Substitutions in a minibinder against a TraJ-related protein

The target was a protein annotated as related to TraJ, from Desulfotalea psychrophila: MVGKKVVRNRTLKAHVTLQEYELIVKKVDYTGLTQSEFIRRALLGKRIDSMEGRQSFLDLLKVNGDLGRLGGLFKFSLSGNSPTNFDPIELRRILKEIESTQKKLIPIINKMKDSLR

The starting design was a 65-residue minibinder: DSELRKIIRKLFKILIDIAKGGSPKDLIPVVKKLAKKVEKKVSDPEVKKWILKIFKIAIKMAKKQ

Predicted starting complex, target first:
């Protein structure tokens, strides 16, 4: 069902220097939140995720999954279940490149996940 | 075969550089050129599909830097 209407009818103000203003605006832009939403989350101790960081994390997860899919296709072909026109030696070498890349991506993905908390 | 492996290796190196937070905008034309080579060289539609999906994400990530 539709959620209840939230009423926000109080305002808080603070004077800031020009340098402080520019820094805050850049931080707001980086998150992709409205300025009001950013301020509320920062002051209420709520989690503020970087939109760019969250999107990069999701993109890396997708890349790692797509690499797994491609690796699966190559493993299936090497088993003789769906023959391809690829040379089996080159196919094994490409599979090793895929697996090596996944091993390098996993710790990066985990570090990125931890930094989003 | 040998050329495809070289293309994949170069793409994967670029992916790792992007993932580590490098400055990859200069690499977008390189990634696009490699994607065109895959479109020409790979006839297997499933292999082509998944490789090109990876290229698309690499370009997306490079543009976000």
């Amino acid at each position: 069902m539709v959620g209840k209407k939230v009423v926000r009818n109080r305002t808080l103000k603070a004077h800031v220097t020009l340098q402080e203003y520019e820094l805050i605006v850049k931080k707001v832009d980086y998150t992709g939140l409205t300025q009001s939403e950013f301020i509320r989350r920062a002051l209420l101790g709520k989690r503020i995720d970087s939109m760019e960081g969250r999107q990069s994390f999701l993109d890396l997860l997708k890349v790692n999954g797509d690499l797994g899919r491609l690796g699966g296709l190559f493993k299936f072909s090497l088993s003789g279940n769906s023959p391809t026109n690829f040379d089996p030696i080159e196919l094994r070498r490409i599979l090793k490149e895929i697996e090596s890349t996944q091993k390098k991506l996993i710790p990066i993905i985990n570090k990125m996940k931890d930094s989003l908390r | 075969d040998s050329e495809l492996r070289k293309i994949i290796r170069k793409l994967f190196k670029i992916l790792i550089d992007i993932a580590k937070g490098g400055s990859p905008k200069d690499l977008i034309p390189v990634v696009k050129k490699l994607a065109k080579k895959v479109e020409k060289k790979v006839s297997d539609p499933e292999v082509k599909k998944w490789i090109l999906k990876i290229f698309k994400i690499a370009i997306k990530m490079a543009k976000k830097q």

All structures and binding outcomes described here came from computation, and none was measured.

The site was mostly helical. Target residues Leu60, Val63, Leu67, Leu70, Ile94, Ile98, Leu105 and Ile108 formed a hydrophobic surface, accompanied by the acidic Asp59, Asp66, Glu90 and Glu97. The binder met it with its first and third helices. Each candidate was made from the best design so far, called the reference, and compared with it.

Scoring K60R/K64R suggested better binding to the target. In the binder's third helix, Arg60 kept the salt bridge to target Asp59. Lys64 had only grazed target Glu52 and Gln55, whereas Arg64 packed against both and also paired with Asp59, plausibly helped by its broad guanidinium group. This candidate became the reference.

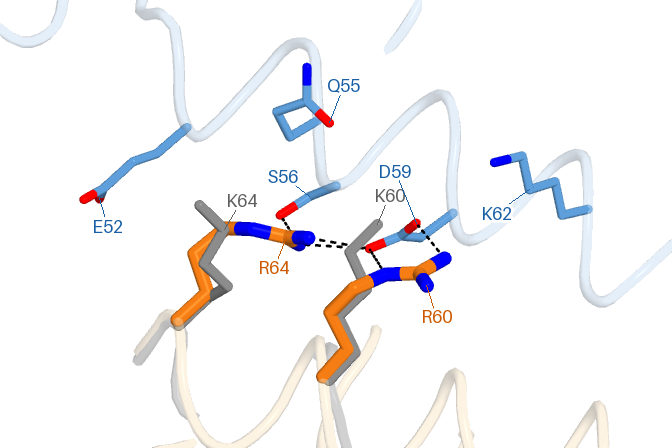
K64R and K60R are shown with target Glu52, Gln55, Ser56, Asp59 and Lys62, with old side chains gray, new ones orange and target residues blue. Here and below, any dashes link polar atoms that lie close in one sampled model; some don't hold up in repeat predictions, and the text doesn't count them.

I8V/I16L was predicted to be indistinguishable from the reference, which stayed. In the first helix, binder position 8 still lay against target Ile94, and position 16 against target Thr101, Lys104 and Leu105. Similar aliphatic side chains apparently served equally well.

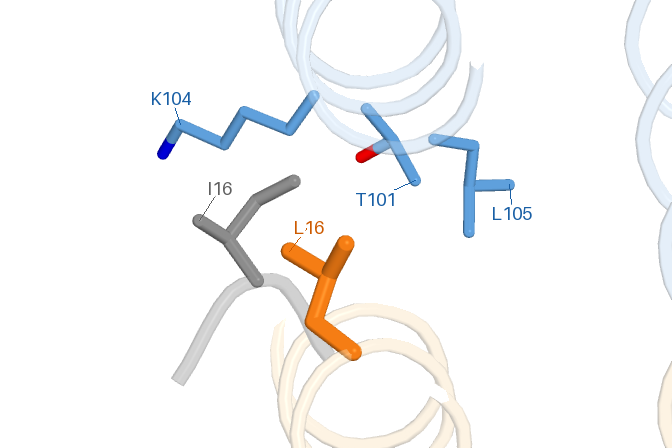
I16L is shown with target Thr101, Lys104 and Leu105.

For predicted binding, K20Y/V42L/K53E was strongly detrimental. Binder Lys20 had rested on target Ile108, while Val42 and Lys53 had brushed target Phe86 and Asp66, respectively. The new complex could not be modelled reliably. Repulsion between binder Glu53 and target Asp66 was one possible cause.

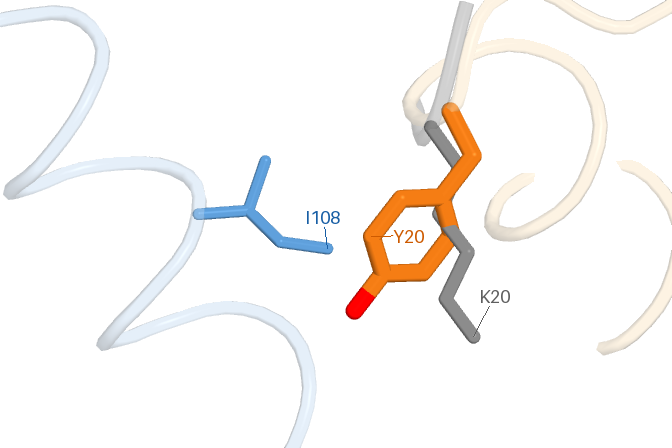
K20Y is shown with target Ile108.

When R9K/W50H/R60K was introduced, computed binding was essentially unchanged, and the reference stood. Binder Lys9 still touched target Glu97 but lost the salt bridge. Binder His50 gave up tryptophan's packing against target Leu70 and hydrogen-bonded to target Asp66. Binder Lys60 still paired with target Asp59, hinting that position 64 had mattered more in the earlier gain.

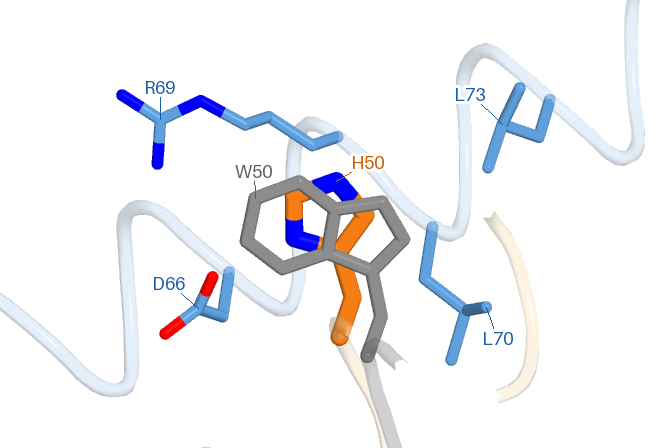
W50H is shown with target Asp66, Arg69, Leu70 and Leu73.

The binder bearing R9D/I16T fell far below the reference in the predictions, and its placement was uncertain. Aspartate put a negative charge where binder Arg9 had paired with target Glu97, and threonine put a hydroxyl where binder Ile16 had packed against target Leu105 and its neighbours. Either could have been responsible.

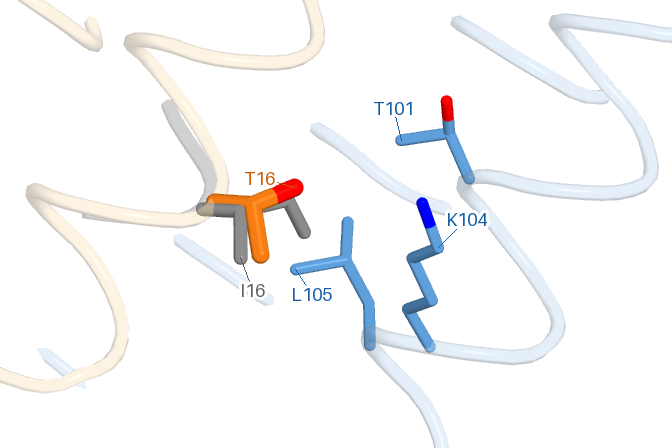
I16T is shown with target Thr101, Lys104 and Leu105.

Modelling W50T/K53R/A58L suggested better binding. In the third helix, the much smaller Thr50 still reached target Asp66, Arg69 and Leu70. Binder Arg53 turned a glancing contact with target Asp66 into a salt bridge, although it lay near target Arg69, and binder Leu58 made no lasting contact. Elsewhere, binder Glu46 gained a salt bridge to target Arg69. The contributions could not be separated, and all three substitutions were carried forward.

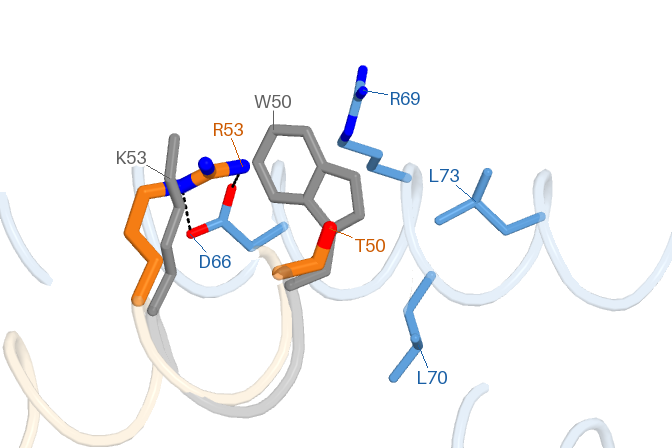
W50T and K53R are shown with target Asp66, Arg69, Leu70 and Leu73.

I8N/F12R/R60Y was predicted to bind far more loosely than the reference, and gave no dependable complex. Binder Ile8 had covered target Ile94, and Phe12 had lain against target Leu67, Glu97, Ile98 and Thr101. Polar replacements probably suited this largely hydrophobic patch poorly, and tyrosine could not keep binder Arg60's salt bridge.

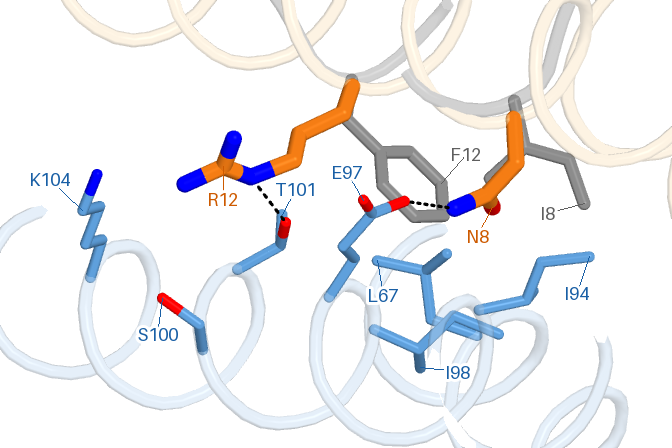
F12R and I8N are shown with target Leu67, Ile94, Glu97, Ile98, Ser100, Thr101 and Lys104.

For modelled binding, I8M/E46T/M61A was detrimental. Binder Met8 kept the contact with target Ile94, but Thr46 lost the salt bridge to target Arg69. Binder Met61 had spanned target Ser56, Asp59 and Leu60, whereas alanine scarcely reached Asp59. Lost packing, lost charge pairing or both could have explained the decline.

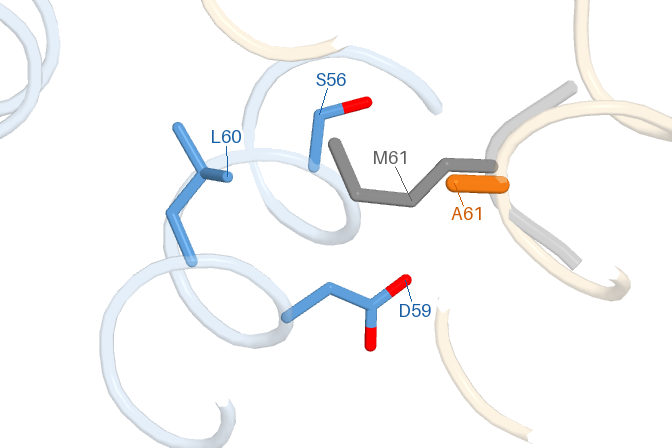
M61A is shown with target Ser56, Asp59 and Leu60.

When L4A/R5A/L15I was introduced into the first helix, predicted binding improved. Both alanines lay against target Phe86, giving up the old contacts with target Ile94. Removing binder Arg5 cost a salt bridge to target Glu90 but took a positive charge away from target Arg93. Binder Asp1 now paired with that arginine, and binder Ser2 hydrogen-bonded to the glutamate. Binder Ile15 kept target Val63 and Leu105 and added Leu67. The gain may have come from the rearranged N-terminal contacts or from this fuller packing, and the whole set entered the reference.

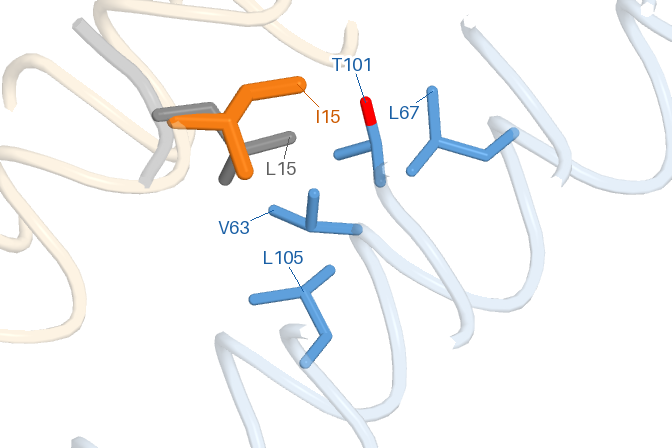
L15I is shown with target Val63, Leu67, Thr101 and Leu105, with the old binder laid onto the new pose.

The binder bearing F12Q/I57T/M61R was computed to underperform the reference by a wide margin, and could not be placed with confidence. Binder Phe12 had covered target Leu67, Ile94 and Ile98, while Ile57 and Met61 had covered target Val63 and Leu60, respectively. Making all three polar probably removed too much hydrophobic contact.

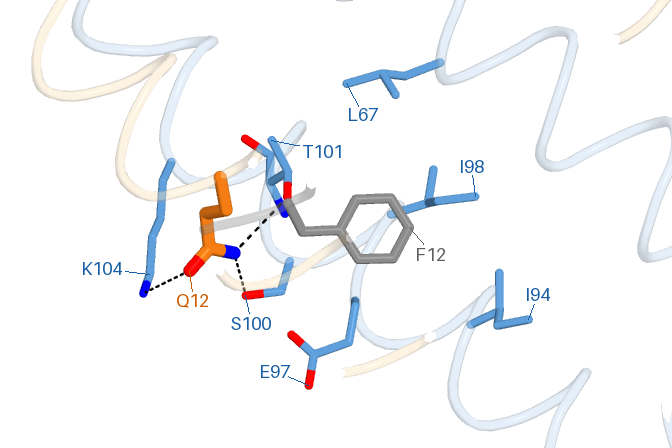
F12Q is shown with target Leu67, Ile94, Glu97, Ile98, Ser100, Thr101 and Lys104.

The prediction for I15Y/D26M/Q65N suggested poorer binding. Binder positions 26 and 65 had no persistent target contact before or after. Binder Tyr15 reached further than isoleucine and hydrogen-bonded to target Asn64 and the Leu60 backbone, but binder Ile16 lost target Lys104, and binder Ala19 lost target Ile108. The bulky ring may have displaced its neighbours, offsetting its own new contacts.

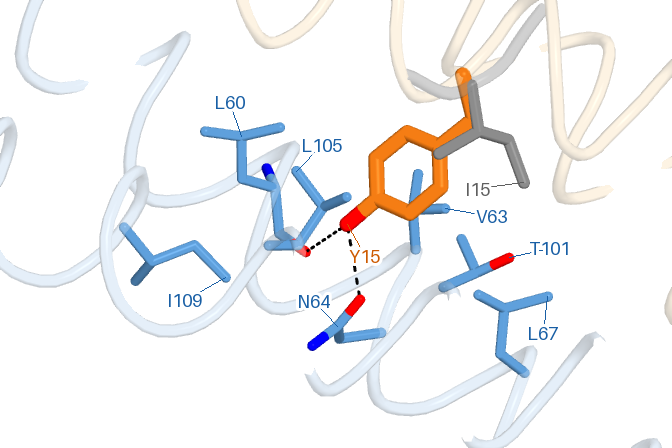
I15Y is shown with target Leu60, Val63, Asn64, Leu67, Thr101, Leu105 and Ile109.

S2H/R53N/R64W was expected to bind more loosely than the reference. Binder His2 kept a hydrogen bond to target Glu90 but lost the one from its backbone, and Asn53 offered target Asp66 a hydrogen bond in place of a salt bridge. Binder Trp64 still packed against target Glu52 and Gln55, but lacked arginine's bonds to target Ser56 and Asp59. Weaker charge pairing was a plausible cause.

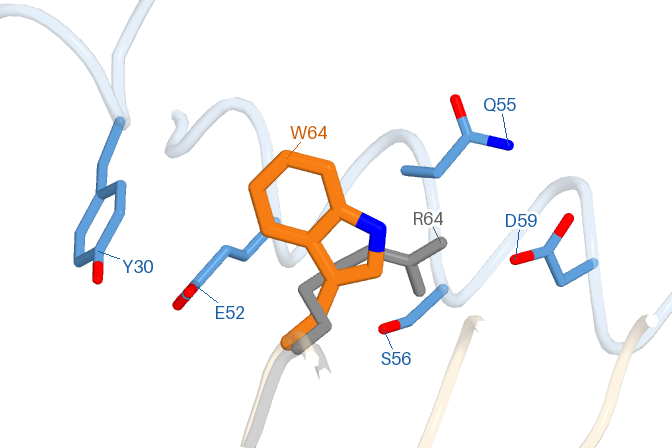
R64W is shown with target Tyr30, Glu52, Gln55, Ser56 and Asp59.

For predicted binding, I8V/R53Q/I57P was neutral, so it was not adopted. Binder Val8 kept the contact with target Phe86, and Pro57 still lay against target Asp59, Lys62 and Val63, despite proline's tendency to disturb helices. Binder Gln53 lost the salt bridge to target Asp66, suggesting that this pairing was dispensable here.

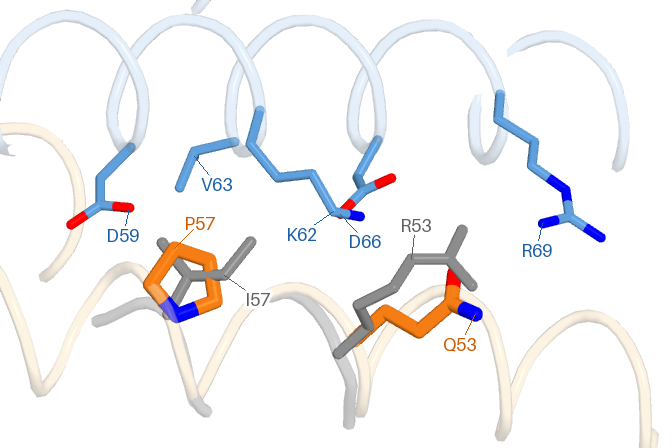
I57P and R53Q are shown with target Asp59, Lys62, Val63, Asp66 and Arg69.

When K20A/D26W/V30Q was introduced, modelled binding stayed about the same, and the reference was kept. Binder Ala20 only grazed target Ile108, against which lysine had packed, so that contact seemed to matter little. Positions 26 and 30, in the binder's second helix, made no lasting contact with the target.

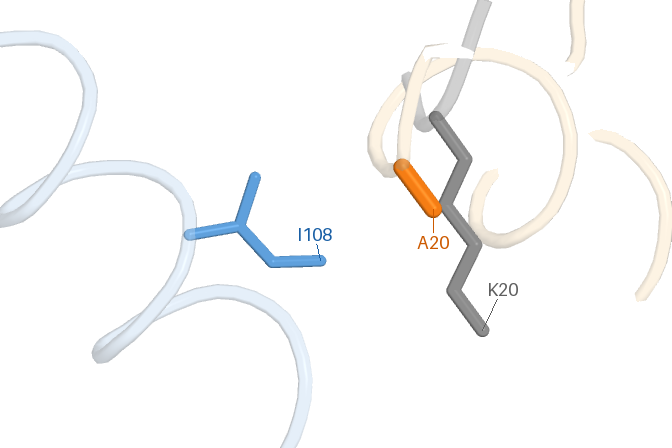
K20A is shown with target Ile108.

The binder bearing F12Y/K41L/I54T was predicted to underperform the reference. Binder Leu41 preserved a backbone hydrogen bond to target Asn85. Binder Tyr12 exchanged packing against target Ile94 for a hydrogen bond to its backbone, and Thr54 likewise exchanged packing for a hydrogen bond at target Asp66, while picking up target Val63. The new bonds may not have repaid the cost of taking hydroxyl groups out of water.

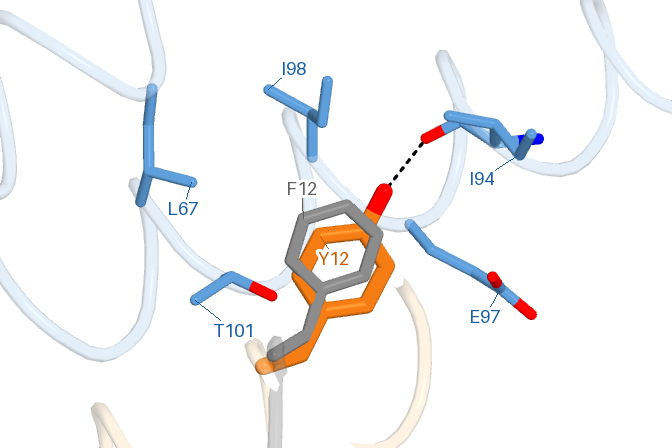
F12Y is shown with target Leu67, Ile94, Glu97, Ile98 and Thr101.

Modelling A5F/I8K/I16Y suggested much poorer binding. Binder Phe5 lost alanine's packing against target Phe86 and Glu90. Binder Lys8 also left Phe86, bringing a charged side chain against target Ile94. Binder Tyr16 lost target Thr101 and Leu105 and reached Ile108. Added bulk and charge probably disturbed the seating of the first helix.

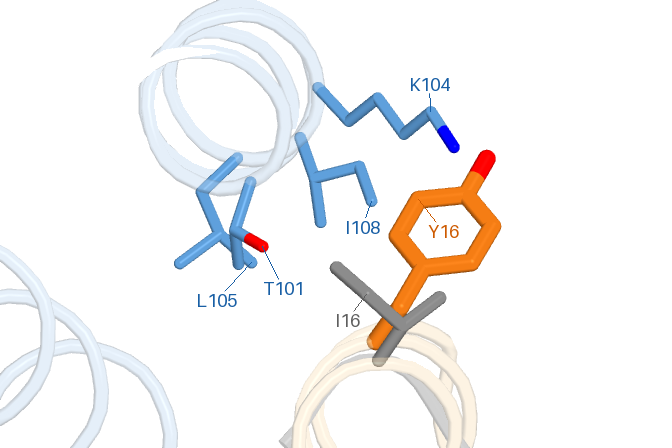
I16Y is shown with target Thr101, Lys104, Leu105 and Ile108.

I16V/K41E/S43G was predicted to bind much like the reference, which remained. Binder Val16 kept only target Lys104, while binder Glu41 and Gly43 lost the hydrogen bonds to Asn85 in the target's loop. The contacts did not explain why these losses cost so little.

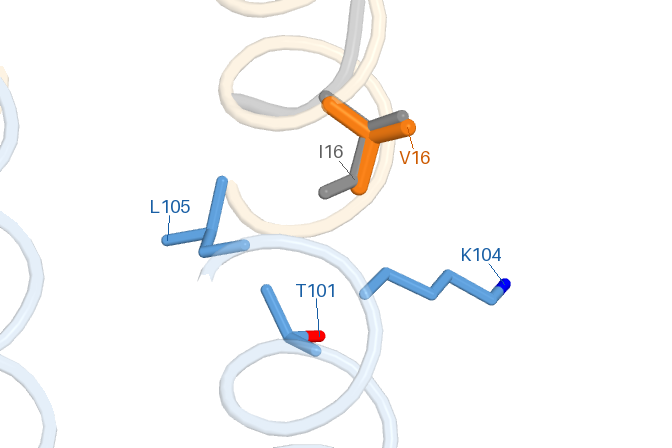
I16V is shown with target Thr101, Lys104 and Leu105.

The best design carried L4A/R5A/L15I/W50T/K53R/A58L/K60R/K64R and was predicted to bind far better than the start, with a confidently modelled interface: DSEAAKIIRKLFKIIIDIAKGGSPKDLIPVVKKLAKKVEKKVSDPEVKKTILRIFKILIRMAKRQ

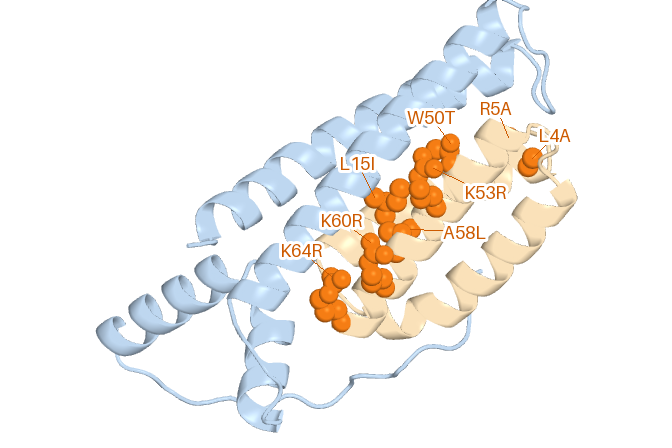
The final complex is shown with the target pale blue, the binder pale orange and the side chains that differ from the start as orange spheres.

Because substitutions came in groups, preferences at single positions remained inferences. On the binder's first helix, the predictions favored phenylalanine at 12, isoleucine at 15 and an aliphatic residue at 8 and 16, facing the target's hydrophobic surface. They also favored alanines at 4 and 5, with binder Asp1 and Ser2 engaging target Arg93 and Glu90. On the third helix, they favored methionine at 61, glutamate at 46 opposite target Arg69, and a basic residue at 60 with arginine at 64 around target Asp59. Binder position 50 accepted very different sizes, and 53 accepted arginine or glutamine.

The predictions disfavored candidates with polar or charged residues at binder positions 8, 12, 16 or 61, tyrosine at 12, 15 or 16, or alanine at 61. They also went against acidic residues at binder positions 9 and 53, which faced target Glu97 and Asp66.